Editing a minibinder against an insect glutathione transferase

The target is a glutathione transferase from Neoptera, possibly a single domain of it: MDFYHLPLSAPCQSVRLVAKALGLHLNLKELDLLNGEHLKPEFLKINPQHTIPTLVDNDFVLWESRAILTYLCEKYGKNDGLYPKDPKKRALVNQRLYFDMGTLYQRFSQAFYPVMMEGKELAADN

The starting binder has 63 residues: MSKRFEKGLKELFEKQEKEADELAEKEEEEDDDDDDENFLALAVLVEEVTIEIFEFIFSFLNQ

The binder lays two helices across a mostly helical site. Its first helix runs from target Pro7 and Leu8, past Arg16, Leu17 and Lys20, to Leu82. Its connecting loop meets target Lys89 and Leu92, and its second helix passes target Arg96 and Asp100 on the way to Tyr105, Phe108 and Phe112.

All structures and binding effects here come from calculation, not experiment. Each design is made from the best so far, the incumbent, and compared with it.

What does E27Y+T50K do to the starting binder? Predicted binding is about unchanged. In the first helix, Tyr27 keeps the glutamate's hydrogen bond to the backbone of target Lys78 and adds one to Asn79. In the second, Lys50 gives up the threonine's hydrogen bond to target Asp100 and lies near the like charge of Arg66. Gain and loss may cancel, and neither edit is kept.

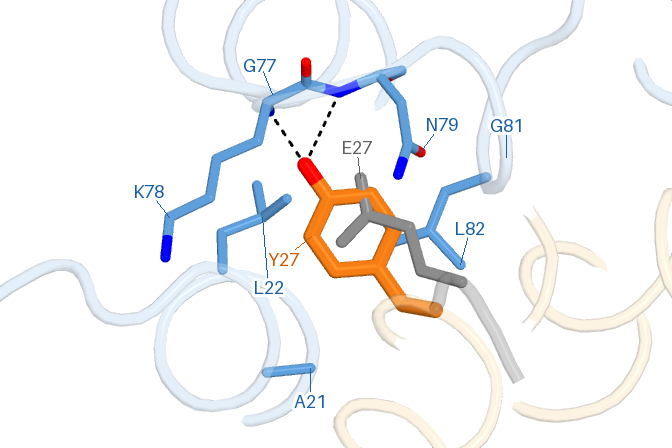
E27Y beside target Lys78, Asn79 and Leu82, with the old side chain gray, the new one orange and target residues blue. Only one of the repeated predictions is pictured each time, with dashes for its possible hydrogen bonds; a bond that most other predictions lack is treated as absent in the text.

How does the binder fare when trimmed by F5G+E47D? The pair is predicted to be harmless. Gly5 loses the phenylalanine's contact with target Leu8, while Asp47 preserves the salt bridge to target Arg96, though close to the negative Asp100. The ring near the binder's start seems dispensable, but with no gain the incumbent stays.

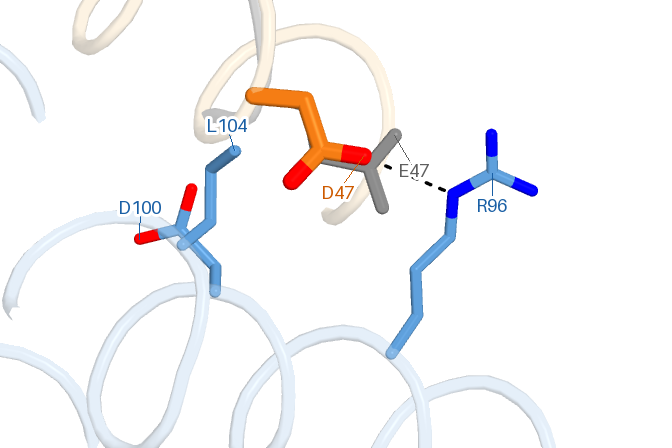
E47D with target Arg96, Asp100 and Leu104.

What about A43W+F58M, both in the second helix? The calculation strongly disfavors it. Binder Ala43 sits against target Arg96 and Leu97, whereas tryptophan reaches in among Leu69, Cys73 and Leu82. Binder Met58 keeps target Phe112 but loses Phe108 and Ala111, and the salt bridge from binder Glu17 to target Lys20 disappears. The bulky indole may disturb how the helices sit, although either edit could be responsible.

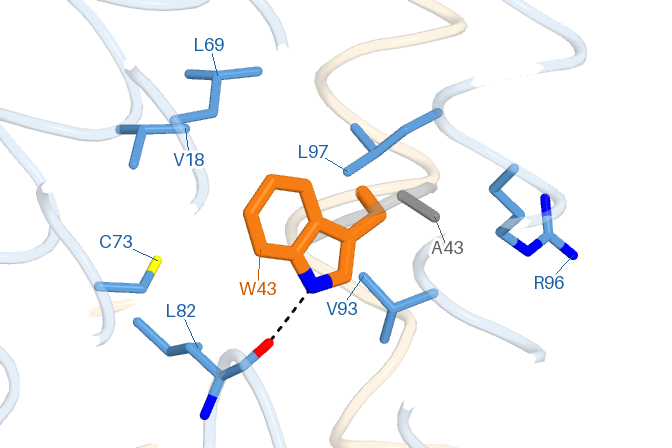
A43W among target Leu69, Cys73, Leu82 and Leu97.

How do the aromatic edits Q16Y+F58W fare? Predicted binding is greatly reduced. Binder Tyr16 still touches target Leu17 but lacks the glutamine's hydrogen bond to Gln13. Binder Trp58 stays on target Phe112 and trades Phe108 and Ala111 for Val115. The cost could lie in the missing polar bond, in a poor fit for the larger ring, or in both.

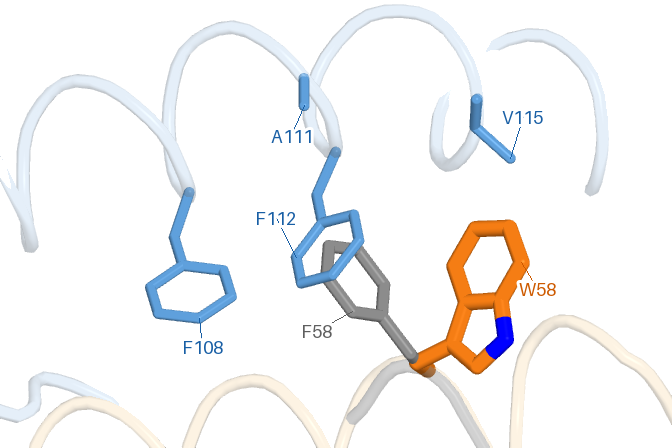
F58W with target Phe108, Ala111, Phe112 and Val115.

What if D21F+A24L makes the first helix more hydrophobic? This is expected to hurt. Binder Asp21 forms a salt bridge with target Lys20, and the phenylalanine replacing it finds no lasting partner. Leu24 adds target Leu82 to the alanine's contact with Ala21, but neighboring binder Leu23 comes away from target Val18 and Ala21. The added bulk apparently fails to repay these losses.

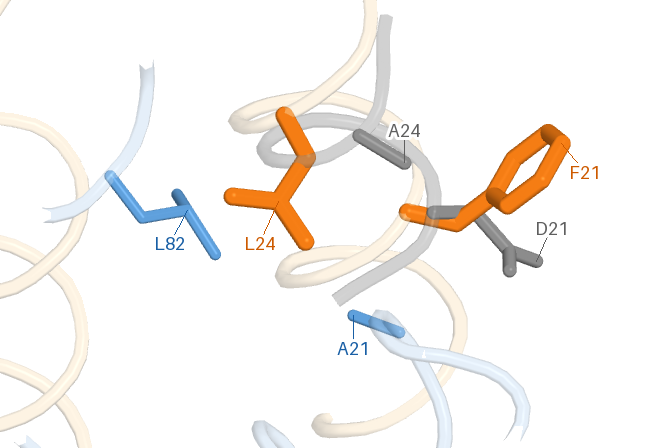
D21F+A24L near target Ala21 and Leu82, with the old binder laid onto the new pose.

What comes of placing an isoleucine in each helix, with A20I+V46I? Predicted binding stays about level. Binder Ile20 keeps target Leu17 and exchanges Lys20 for Ala21. Binder Ile46 retains target Ser14 but loses the valine's contacts with Leu97 and Asp100. A larger side chain need not touch more of the target, and the incumbent stands.

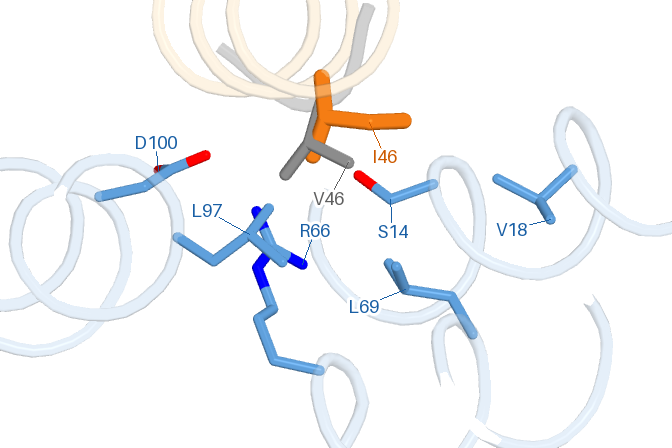
V46I with target Ser14, Leu97 and Asp100.

How does F39L+L45K compare? It is disfavored by the calculation. In the binder's loop, Leu39 still meets target Lys89 and Leu92, swapping Pro84 for Val93. In the second helix, Leu45 only grazes target Leu17 and Val18, and lysine just brushes Leu17. Placing a charge beside that nonpolar patch may be costly, though the loop edit could also contribute.

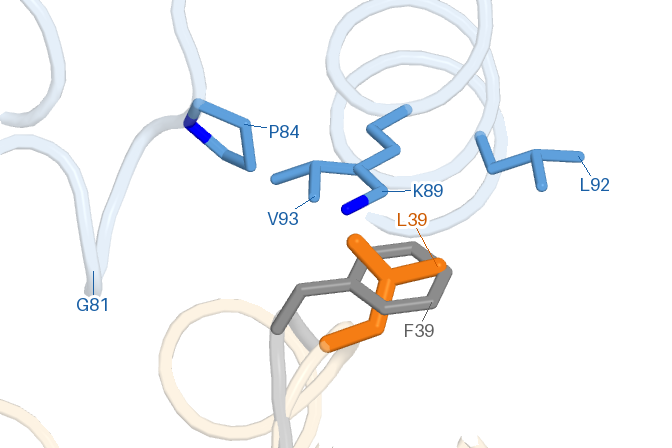
F39L with target Pro84, Lys89, Leu92 and Val93.

What follows from T50H+F54V, a turn apart on the second helix? The edits are predicted to be harmless, without earning a place. His50 maintains the hydrogen bond to target Asp100 and touches Ala10 and Tyr105. Val54 holds on to target Phe108 but no longer reaches Tyr105 or Ser109, which suggests that a full ring is optional here.

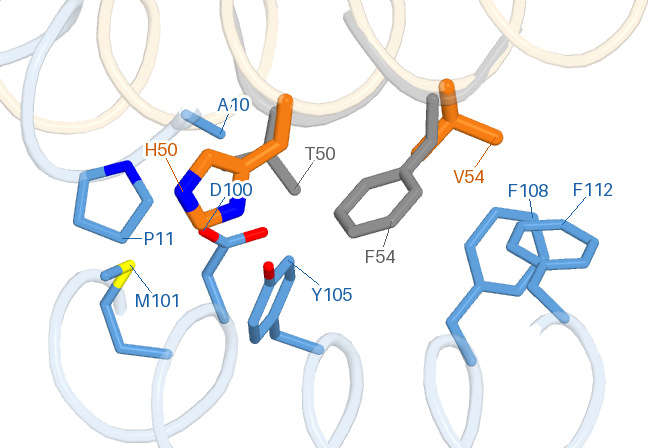
T50H+F54V with target Ala10, Asp100, Tyr105 and Phe108.

And T50Y+L61V? Predicted binding is reduced. Binder Tyr50 lies against target Ala10, Pro11, Met101 and Tyr105, without the threonine's hydrogen bond to Asp100. Near the end of the helix, Val61 loses the leucine's hold on target Phe112 and Val115. The whole binder also shifts, perhaps to accommodate the tyrosine, perhaps because its end is less well anchored.

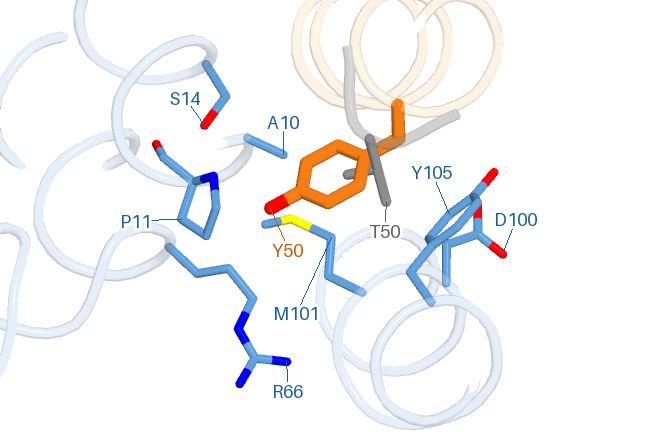
T50Y among target Ala10, Pro11, Asp100, Met101 and Tyr105.

What happens with E47R+F58I, which reverses a charge and removes a ring? The calculation shows no clear preference. Binder Arg47 loses the salt bridge to target Arg96 while still touching Asp100, and binder Thr50 loses its hydrogen bond to that aspartate. Ile58 retains only target Phe112. The contacts do not readily explain why these losses cost so little.

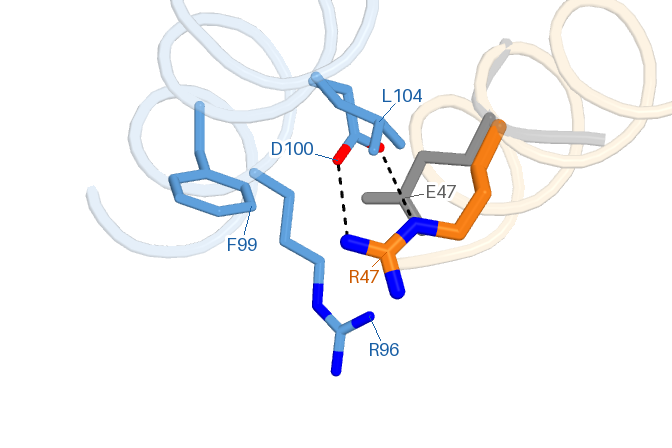
E47R beside target Arg96 and Asp100.

Where does F39Y+F58V leave things? Predicted binding is essentially unchanged. Binder Tyr39 meets target Pro84, Lys89 and Leu92 just as phenylalanine does. Val58 keeps target Phe112 and lets go of Phe108 and Ala111, so those latter contacts appear to matter little. The starting binder remains the incumbent.

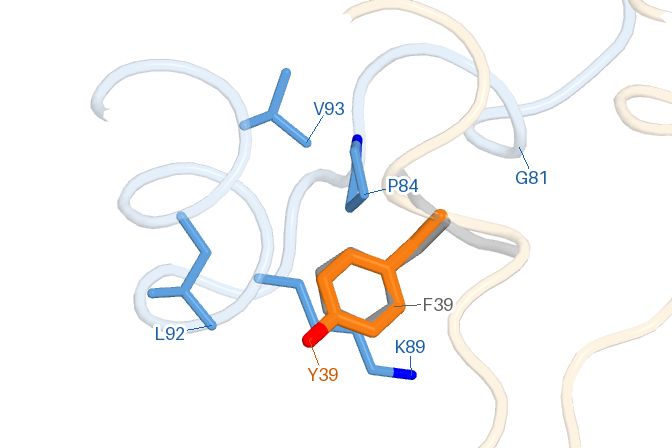
F39Y with target Pro84, Lys89 and Leu92.

What is the effect of E27L+A41Q? It is expected neither to help nor to hurt. Binder Leu27 cannot make the glutamate's side-chain hydrogen bond to the backbone of target Lys78, and rests against Gly81 and Leu82. Binder Ala41 has no regular partner, and glutamine there scarcely reaches target Leu82. Nonpolar contact may make up for the lost bond, but the incumbent is retained.

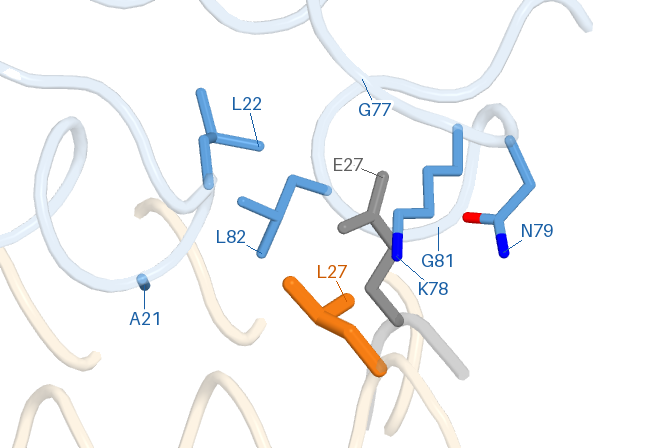
E27L beside target Lys78, Gly81 and Leu82.

How does the first helix respond to F13Y+E28K? These edits are predicted to be harmless. The ring at binder position 13 moves its contact from target Pro7 to Gln13. Lys28 forfeits the glutamate's salt bridge with target Lys78 and finds nothing steady in its place. That bridge seems to contribute little, and neither edit is carried forward.

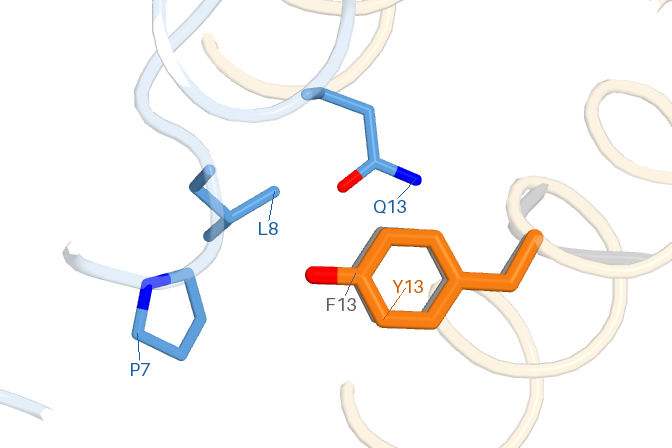
F13Y with target Pro7, Leu8 and Gln13.

What should we expect of A24V+F58W? Predicted binding falls sharply. Binder Val24 touches target Ala21 as alanine does, while Trp58 keeps only target Phe112, and binder Glu17 loses its bridge to target Lys20. Both designs containing Trp58 fare very poorly, whereas those with isoleucine or valine lose the same local contacts without penalty. Excess bulk is therefore a reasonable suspect, although F58W is never tested alone.

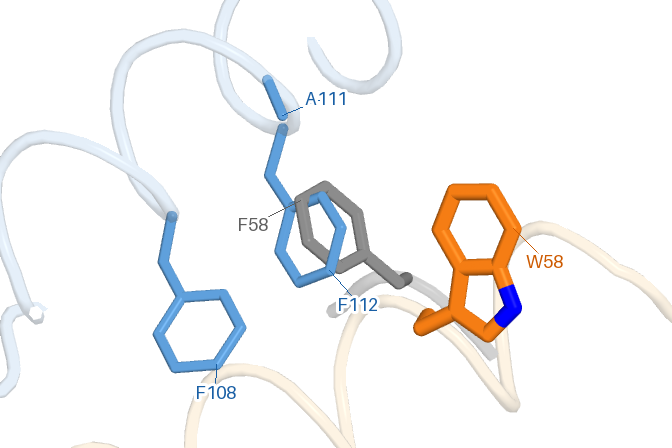
F58W with target Phe108, Ala111 and Phe112.

What does E17D+T50R bring? Predicted binding is improved, and this design becomes the incumbent. The shorter Asp17 keeps its salt bridge to target Arg16 and still touches Lys20, though without bridging to it. Binder Arg50 replaces the threonine's hydrogen bond with a salt bridge to target Asp100 while lying along Leu104 and Tyr105. Lysine at this position makes no such bridge, so arginine's reach and broad charged group may matter more than charge alone. Still, the gain belongs to the pair, and both edits go forward.

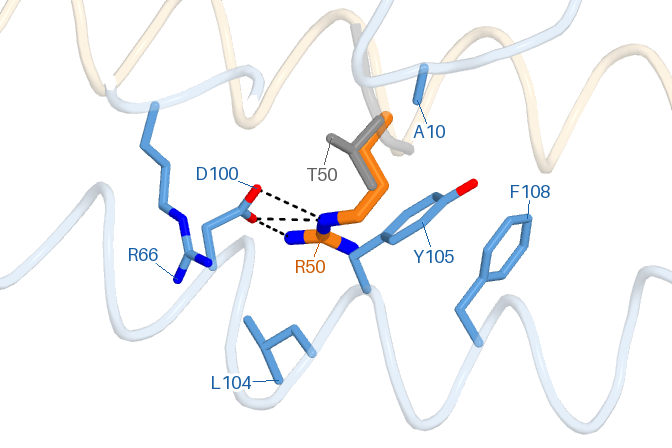
T50R with target Asp100, Leu104 and Tyr105.

On this new background, what does L9T+F39H do? The calculation rates it about even, so the incumbent stays. Binder Thr9 touches target Leu8 as leucine does, and binder Phe13 joins it there. In the loop, His39 keeps target Lys89 but loses Pro84 and Leu92, suggesting that the phenylalanine's wider contact is not essential.

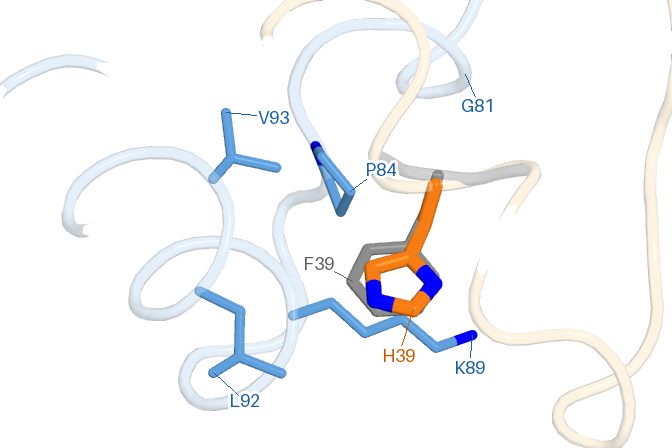
F39H with target Pro84, Lys89 and Leu92.

How about A24K+F54I? Predicted binding hardly moves, and the edits are set aside. Binder Lys24 preserves the alanine's contact with target Ala21. Phe54, which in this incumbent rests on target Phe108, gives way to an isoleucine touching Tyr105, while binder Phe58 picks up target Phe108. These neighboring nonpolar side chains may be able to cover for one another.

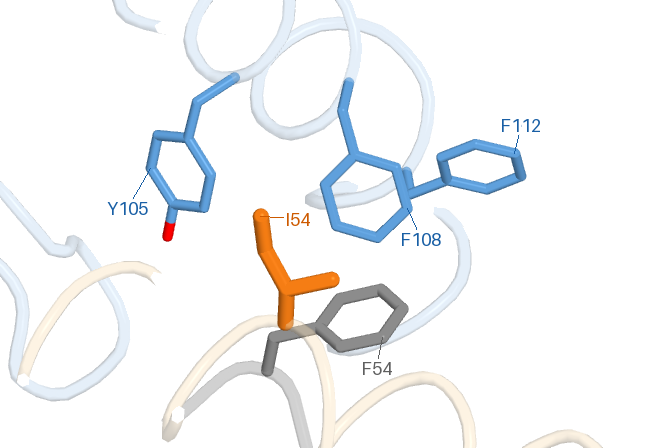
F54I with target Tyr105, Phe108 and Phe112.

What results from E27L+L45F? It is favored by the calculation, and both edits are kept. Binder Leu27 loses the hydrogen bond to target Lys78, retains a backbone hydrogen bond to Asn79 and lies against Gly81 and Leu82. Binder Phe45 settles onto target Leu17 and Val18, which leucine only skims. Since E27L with A41Q makes little difference, fuller coverage of this nonpolar patch is the likelier source of the gain, though no design isolates it.

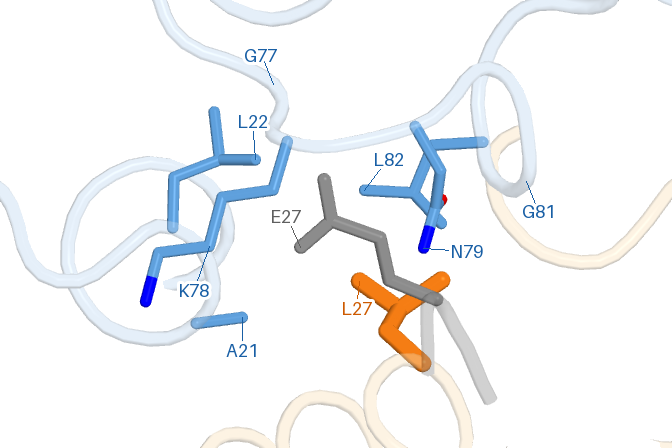
E27L with target Lys78, Asn79, Gly81 and Leu82.

The best design overall carries E17D+E27L+L45F+T50R, and has a confidently modelled interface and better predicted binding than the start: MSKRFEKGLKELFEKQDKEADELAEKLEEEDDDDDDENFLALAVFVEEVRIEIFEFIFSFLNQ

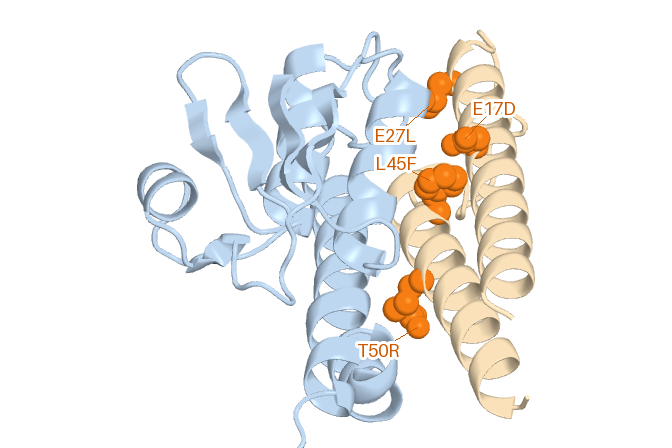
The final complex, with the target pale blue, the binder pale orange and the side chains that differ from the start as orange spheres.

What, then, does this target want from a binder? The predictions favor a nonpolar second helix with well-placed charge. Binder Leu42, Ala43 and Val46 cover the surface around target Val18 and Leu97, phenylalanine at 45 covers target Leu17 and Val18, and arginine at 50 pairs with target Asp100. Farther along, binder Ile57, Phe58 and Leu61 gather around target Phe112. On the first helix, the favored design offers Gln16 to target Gln13, acidic side chains at 17 and 21 to target Arg16 and Lys20, and leucines at 23 and 27 to target Leu82.

The calculation tolerates several rings at binder position 39, either charge at 47, and smaller branched side chains at 54 and 58. It most strongly disfavors designs with tryptophan at 43 or 58, one of which also replaces Gln16. It also disfavors those that remove the acid at 21, put lysine at 45, or combine tyrosine at 50 with a shorter side chain at 61. Because every edit comes with a partner, each of these preferences for a single position remains an inference.